# Substitutions in an antibody Fv modelled against a Roseibium antitoxin

Target, an Xre family antitoxin component from Roseibium (possibly a single domain): MNFSDLEELWDTLTEARTRTRPEREQQILDKVEKFDSIHLLEDLLEQHFQTTSIKDISETDFDAATTLAWILIRRLRKSESGSVH

Starting antibody Fv: VH: DVQLQESGPSLVKPSQTLSLTCSVTGDSVERNGLSWIRKFPGNRLEYMGYVSSRGRATYNPSLKSRISITRDTSKNQYYLDLNSVTTEDTATYYCANPNMQYWGQGTLVTVSA VL: DIVLTQSPATLSVTPGNSVSLSCRASQSVTFFLHWYQQKSHESPRLLIKYASTRLSGIPSRFRGRGRGTRFRLSINSVETEDFGMYFCQQRFSTHPTFGGGTKLEIK

Here is the predicted structure of the unmutated complex.
Amino acid sequence: MNFSDLEELWDTLTEARTRTRPEREQQILDKVEKFDSIHLLEDLLEQHFQTTSIKDISETDFDAATTLAWILIRRLRKSESGSVH
Amino acid sequence: DVQLQESGPSLVKPSQTLSLTCSVTGDSVERNGLSWIRKFPGNRLEYMGYVSSRGRATYNPSLKSRISITRDTSKNQYYLDLNSVTTEDTATYYCANPNMQYWGQGTLVTVSA
Amino acid sequence: DIVLTQSPATLSVTPGNSVSLSCRASQSVTFFLHWYQQKSHESPRLLIKYASTRLSGIPSRFRGRGRGTRFRLSINSVETEDFGMYFCQQRFSTHPTFGGGTKLEIK
């Protein structure tokens, strides 16, 4: 991930922090569902937090979980014209 | 607590398939994913891959042509198959839960003629 | 692959003194850097997740710091049970990688 990509990620996370936790969860779910990639989010959350549901992430892990989810969403956007698994 | 135990042969000949089993037991036994990791002589750790609770496998690209990670949820067992082994595959093999917090005891597999 | 370089390779210390172990990443991993301890004949033990968060049961003498490409694990007042190997691990990329390890040994 280059400097420009990291800067955009930071901006996205900063904006997201102005919302309530339920709003942040739903925004992520909506974005991932738009790319038909719920299974990728589930696998990501399982690998890091032992749960497939973002709603079950502990408060102490929530910042890590949302960061990873937005990294996934950005990756999906960049590969929209290619194969995504 | 969750307990993981690797089992399988301690010696495998070159060109054969290395096959290991991870058995999962404990208070929180449930259908969950599982990771495989190995430690080479000289203390280098390598993540090998992962199988999700839904049965989807993800592999280290360097191993993708010869690795298979599968599961049998009815037995709470997970399997590692590594094809076409060489002496460079000699290592201690570990299974671990998805976030790699709980690890098995490890099993040394030696690949030797 | 993201390469993690740990230094020093070996660190000799007298119990009671403090040490700091270094891990440098070849590219930013933000805060997705974890620390493991492995003692002789034991499995790796996760000490620190996400650069600075201690797992339950880990003594407060273990402290992690860092972000981006440079990380440290500090051990204040090293105890005899602390000797062994220490590994950093990144989980920022889809393919986790480990550092080469630092051996902490008695001086």

The starting model spanned two patches of the target. VH faced a polar helical stretch containing E42, D43, E46 and Q47, along with the loop residue Q50. VL mainly covered a more hydrophobic helical surface around A64, T67, L68 and I71.

All complexes here were modelled, and every binding outcome is a prediction rather than a measurement. Numbering is sequential along each chain. Antibody residues are marked VH or VL, and unmarked residues belong to the target. Each variant was compared with the parent sequence, meaning the best design up to that point.

## 1. VH N to L at position 32

This CDR-H1 variant was predicted to bind about as well as the starting design. Asparagine only grazed E46 and Q50, whereas leucine rested against both. Extra hydrocarbon beside these polar residues apparently offered little, and the parent stayed.

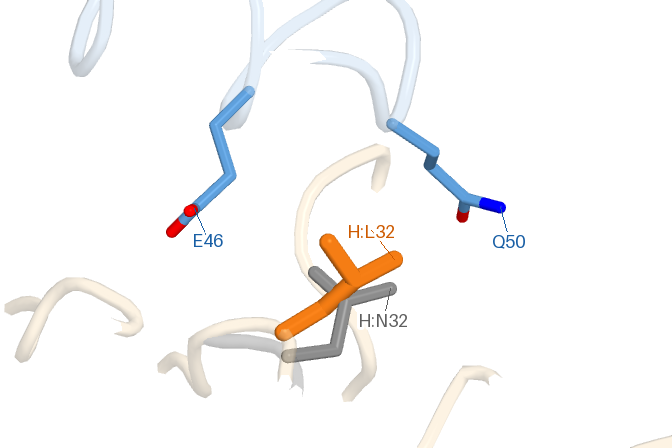
VH N to L at position 32 near E46 and Q50, with the old side chain gray, the new one orange and target residues blue. The close-ups each come from a single predicted structure, whose polar contacts are dashed; a bond that most other predictions lack is treated as absent in the text.

## 2. VH S to K at position 52

Lysine here in CDR-H2 was predicted to weaken binding greatly. Serine had sat just within reach of D43 and E46, so a positive charge looked complementary. However, the variant could not be placed reliably on the target. Crowding was a possible cause, but there were no dependable contacts to confirm it.

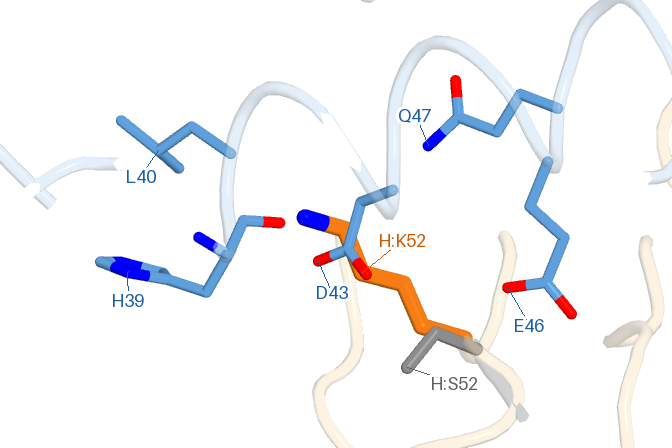
VH S to K at position 52, laid onto the earlier pose beside D43, E46 and Q47.

## 3. VH N to T at position 97 and VL F to G at position 92

The pair was predicted to bind worse. In CDR-H3, threonine kept contact with Q50 and added a hydrogen bond to it, although VH N99 lost its own. In CDR-L3, glycine formed a backbone hydrogen bond to R75 but gave up the ring's packing against M1 and I71. That lost hydrophobic cover was a plausible cost, though the substitutions were not tested separately.

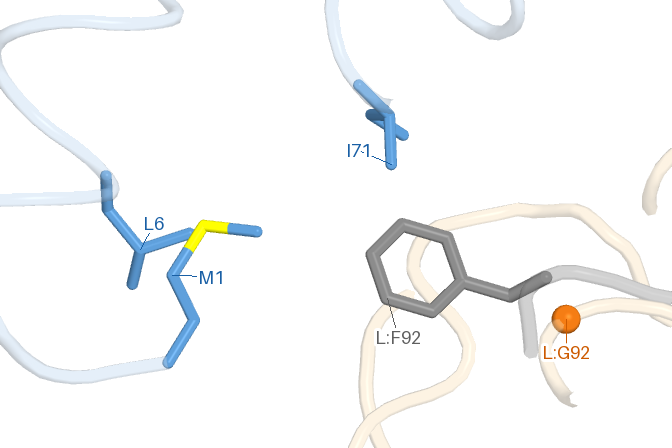
VL F to G at position 92, with M1, L6 and I71.

## 4. VH N to P at position 99 and VL F to Y at position 31

Together these were predicted to strengthen binding, and both entered the parent sequence. Proline in CDR-H3 lay against H48, F49 and Q50, without asparagine's backbone hydrogen bonds to Q47 and Q50. In CDR-L1, phenylalanine had simply packed against A64 and T67. Tyrosine kept the A64 contact and hydrogen-bonded to D63, T67 and the backbone of D63 and A64. Its hydroxyl seemed suited to this polar rim, but the pair alone could not assign credit.

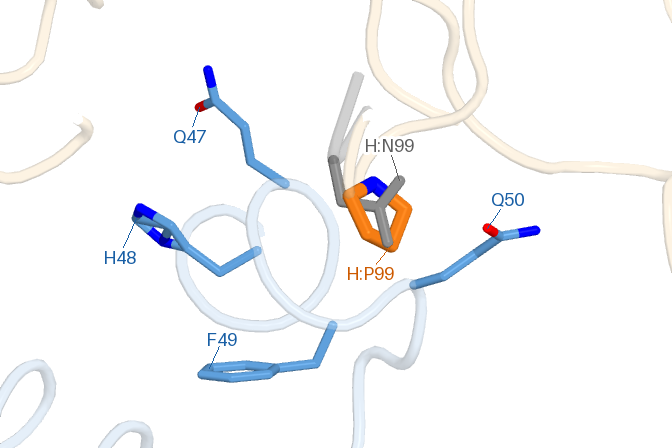
VH N to P at position 99, with Q47, H48, F49 and Q50.

## 5. VH N to I at position 32 and VL Y to V at position 31

Predicted binding was far worse with this combination. Isoleucine touched Q50 much as asparagine had, while the short valine lost all of tyrosine's contacts with D63, A64 and T67. Since leucine had been tolerated at VH position 32, the missing tyrosine was the likelier cause.

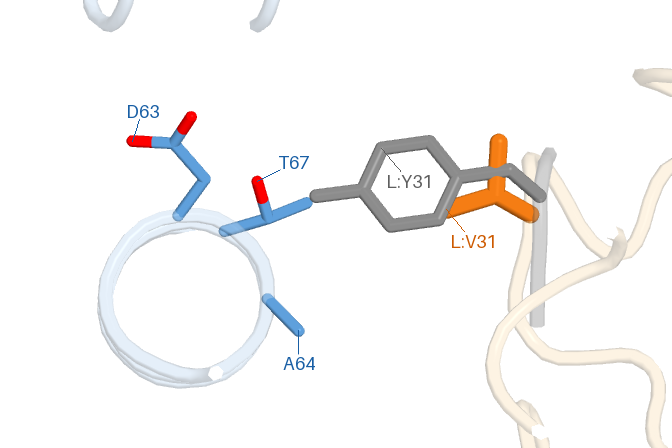
VL Y to V at position 31, with D63, A64 and T67.

## 6. VH P to A at position 98

Alanine was predicted to leave binding essentially unchanged and was not kept. Packing at this CDR-H3 position moved from Q47 and Q50 to E46 and Q47, and VH R56 gained a salt bridge with E42. The proline ring appeared dispensable.

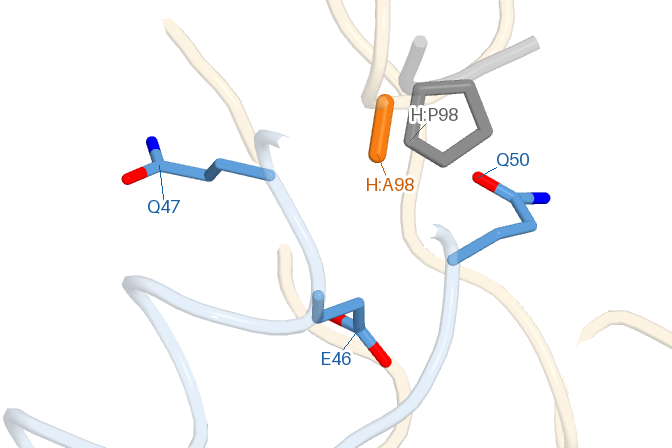
VH P to A at position 98, with E46, Q47 and Q50.

## 7. VL F to Y at position 32

Adding this hydroxyl in CDR-L1 was predicted to weaken binding sharply. The ring still lay against A64, T67 and L68 and gained a hydrogen bond to the A64 backbone, while VL Y31 lost its bond to T67. Those changes hardly explained so large a drop. One possibility was that this hydrophobic spot accommodated a polar group poorly.

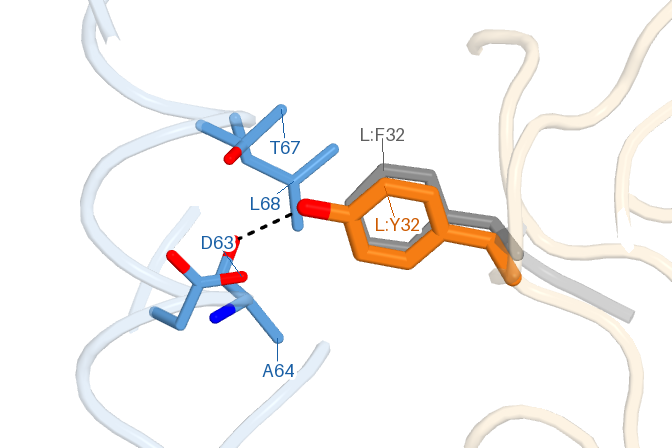
VL F to Y at position 32, with D63, A64, T67 and L68.

## 8. VH S to R at position 52

The arginine variant was predicted to bind much worse. Unlike serine, it formed a salt bridge with D43, but the hydrogen bonds from VH Y50 to E46 and from VL R91 to the Q47 backbone disappeared. As with lysine, a long side chain probably disturbed the fit more than its charge helped.

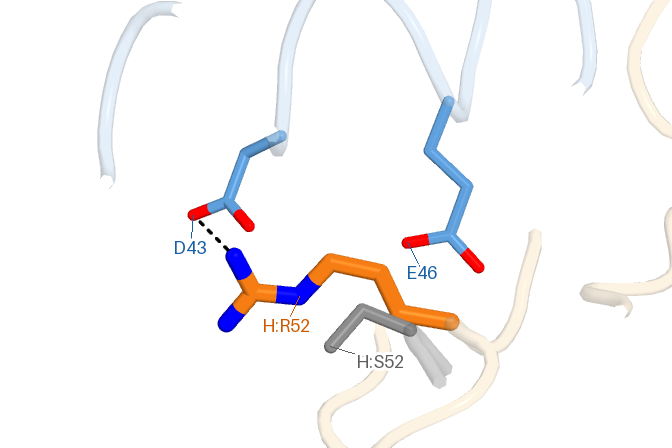
VH S to R at position 52, with D43 and E46.

## 9. VL T to I at position 30

This CDR-L1 substitution was predicted to bind better and was carried forward. Threonine had touched W10, and isoleucine reached both W10 and L6. Exchanging a hydroxyl for a larger hydrocarbon group likely suited these nonpolar neighbours, even though VL Y31 lost its bond to T67.

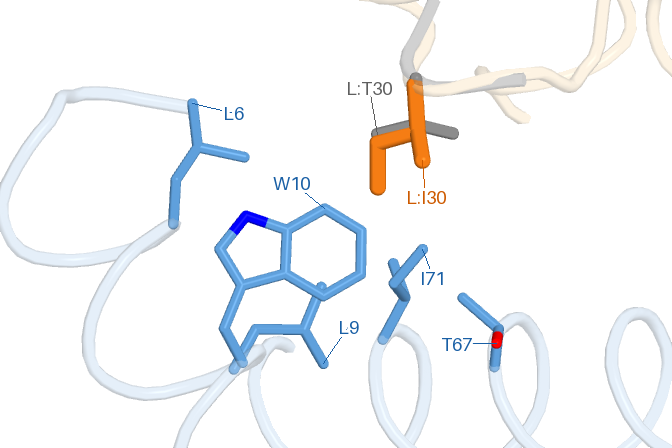
VL T to I at position 30, with L6, L9, W10, T67 and I71.

## 10. VL F to I at position 92

Isoleucine was predicted to strengthen binding, so it joined the parent sequence. It kept phenylalanine's packing against I71 but dropped the M1 contact and a backbone hydrogen bond to R75. Meanwhile, VL S28 gained a backbone-to-backbone hydrogen bond with M1 and a contact with L6. The smaller side chain may have let the target's N-terminus settle against CDR-L1.

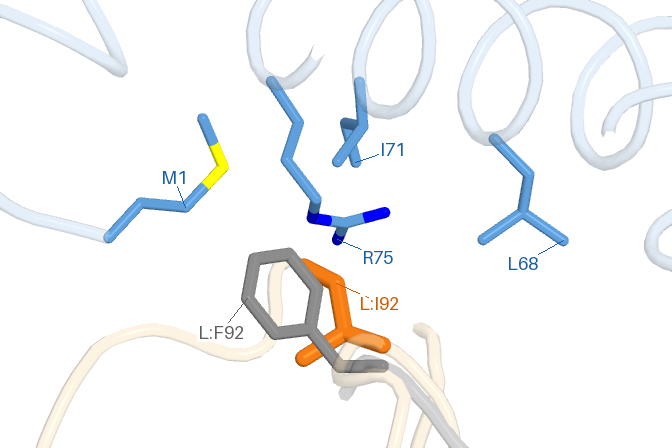
VL F to I at position 92, with M1, L68, I71 and R75.

## 11. VH P to N at position 99

Restoring asparagine made little difference to predicted binding, and proline stayed. Both residues touched Q50, and asparagine recovered the backbone hydrogen bond with Q47. This suggested that VL Y31 had supplied most of the gain in variant 4.

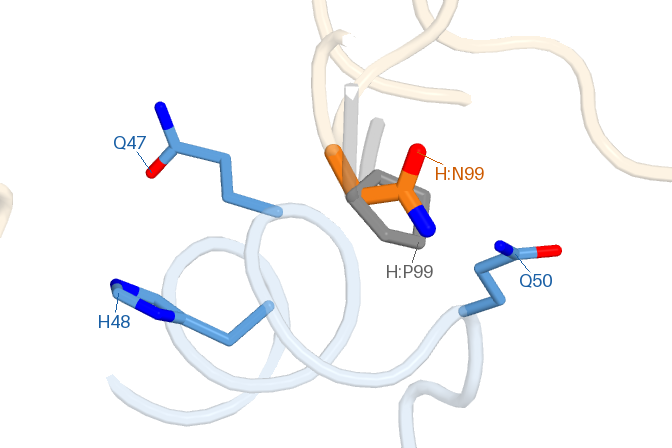
VH P to N at position 99, with Q47, H48 and Q50.

## 12. VH Y to V at position 50

Valine at this CDR-H2 position was predicted to bind far worse. Tyrosine had hydrogen-bonded to E46 and lain against Q47, whereas valine made no lasting contact. The bonds from CDR-L1 to M1 also vanished, suggesting that the tyrosine helped position the whole Fv.

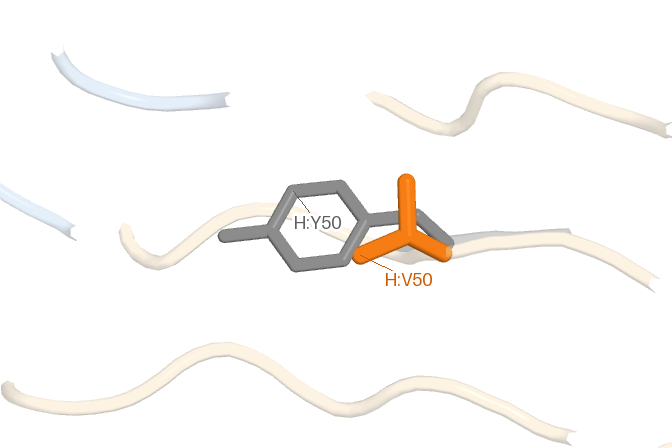
VH Y to V at position 50, with the old binder laid onto the new pose and no target residue near enough to draw.

## 13. VL T to N at position 94

Predicted binding held roughly level, so the parent was retained. Threonine and asparagine each only brushed R75, which probably left this CDR-L3 position too peripheral for the exchange to matter.

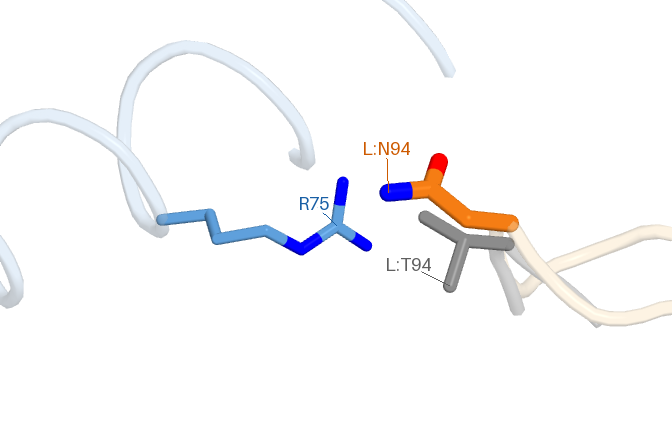
VL T to N at position 94, with R75.

## 14. VH S to N at position 52 and VL Y to F at position 31

These substitutions were predicted to weaken binding. Asparagine gained a hydrogen bond to D43, but VH Y50 again lost its bond to E46. Phenylalanine packed against A64 and T67 without tyrosine's hydrogen bonds to D63 and the A64 backbone. Either the larger residue in VH or the missing hydroxyl in VL could have been responsible.

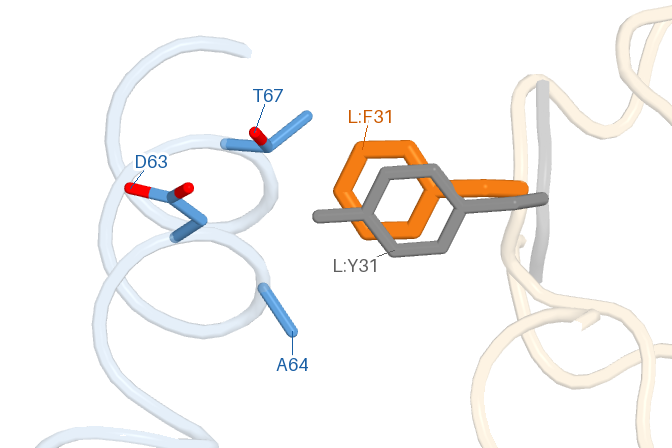
VL Y to F at position 31, with D63, A64 and T67.

## 15. VL I to S at position 92

A large loss of binding was predicted for serine. It scarcely reached L68 and I71, whereas isoleucine had packed against I71. Hydrogen bonds from VL R91 to the Q47 backbone and from VH N97 to Q50 also went. Taken with the glycine variant, this pointed to a need for hydrophobic bulk here.

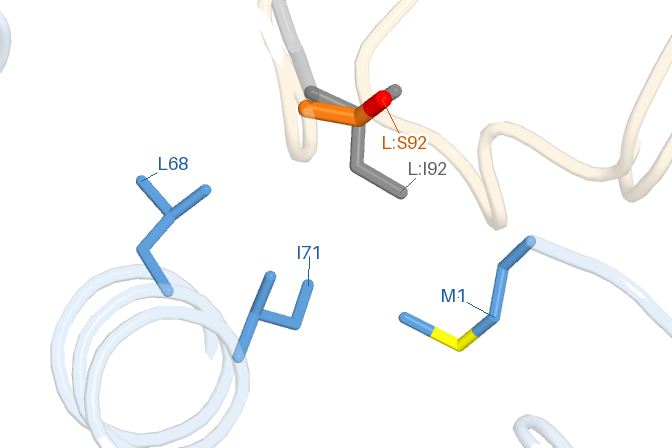
VL I to S at position 92, with M1, L68 and I71.

## 16. VH S to F at position 28

This variant was predicted to bind much like the parent and was not adopted. Serine in CDR-H1 had no stable target contact, and even phenylalanine only skimmed Q50. The position was apparently too distant for a ring to help.

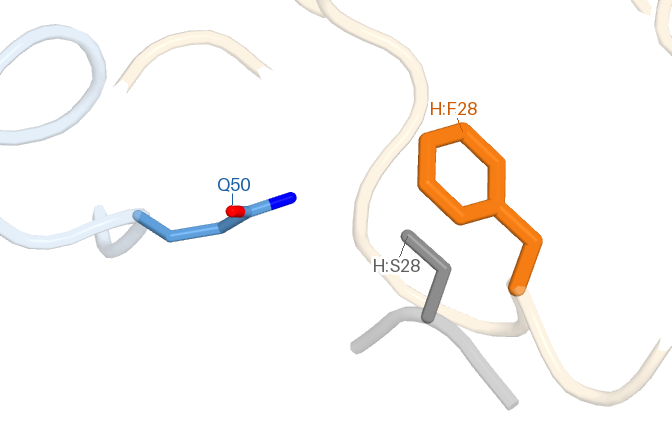
VH S to F at position 28, with Q50.

## 17. VH Y to K at position 50

Lysine was predicted to weaken binding severely. It hydrogen-bonded to the Q47 backbone instead of pairing with E46, tyrosine's partner. The pose shifted, and VH contacts with H39, Q47 and Q50 were lost. A flexible cation, like the short valine, seemed unable to replace the ring and its hydroxyl.

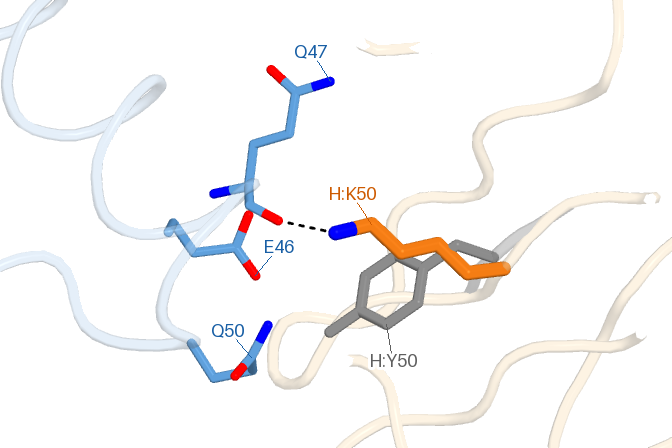
VH Y to K at position 50, with the old binder laid onto the new pose beside E46, Q47 and Q50.

## 18. VH P to A at position 99

Alanine was predicted to bind about equally well, leaving the parent unchanged. It kept proline's Q50 contact and added backbone hydrogen bonds to Q47 and Q50, while VH N97 lost its bond to Q50. Side-chain identity seemed to matter little among the residues tried here.

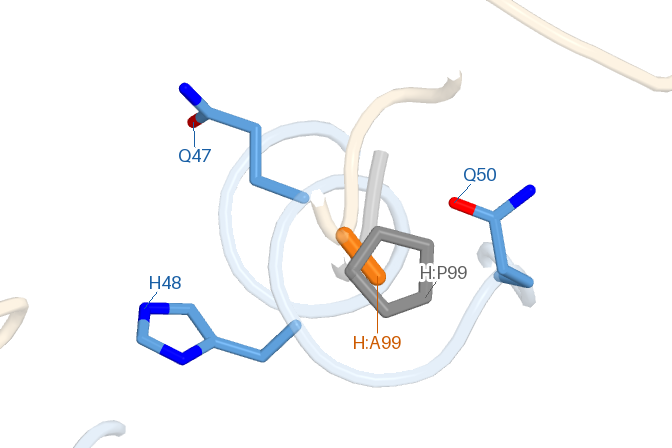
VH P to A at position 99, with Q47, H48 and Q50.

## The best design and the target's preferences

Variant 10 was the best overall, with a confidently modelled interface, and was predicted to bind far better than the start. It carried VH N to P at position 99, together with VL T to I at position 30, F to Y at position 31 and F to I at position 92.

Final sequence: VH: DVQLQESGPSLVKPSQTLSLTCSVTGDSVERNGLSWIRKFPGNRLEYMGYVSSRGRATYNPSLKSRISITRDTSKNQYYLDLNSVTTEDTATYYCANPPMQYWGQGTLVTVSA VL: DIVLTQSPATLSVTPGNSVSLSCRASQSVIYFLHWYQQKSHESPRLLIKYASTRLSGIPSRFRGRGRGTRFRLSINSVETEDFGMYFCQQRISTHPTFGGGTKLEIK

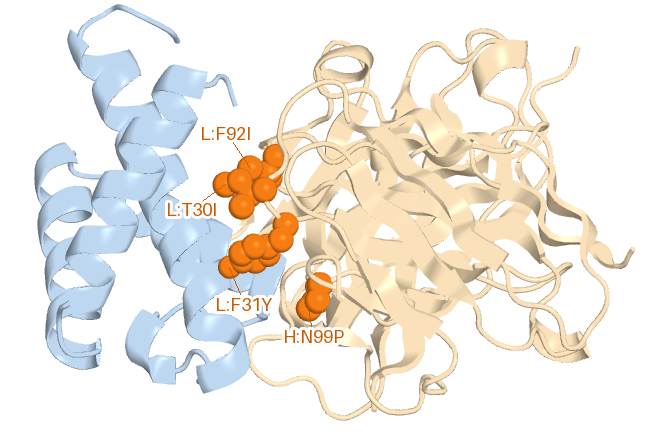
The final complex, with the target pale blue, the binder pale orange and side chains that differ from the start as orange spheres.

On the VL side, the predictions favored hydrophobic side chains matched to their neighbours: isoleucine at position 30 against L6, phenylalanine at 32 over A64, T67 and L68, and isoleucine at 92 against I71. Tyrosine appeared best at VL position 31, where its hydroxyl could reach D63.

On the VH side, they favored tyrosine at position 50 against E46 and Q47, with a small serine at 52. VH positions 28, 32, 98 and 99 and VL position 94 tolerated the single substitutions tried. The salt bridges from VH R56 to D43 and VL K49 to D61 were present in both the starting and final models, but neither residue was varied.

The predictions argued against a hydroxyl at VL position 32, very small residues at VL position 92, and long cations at VH positions 50 and 52, despite the nearby acids. A new hydrogen bond or salt bridge was no guarantee of better predicted binding, particularly when established contacts were lost with it.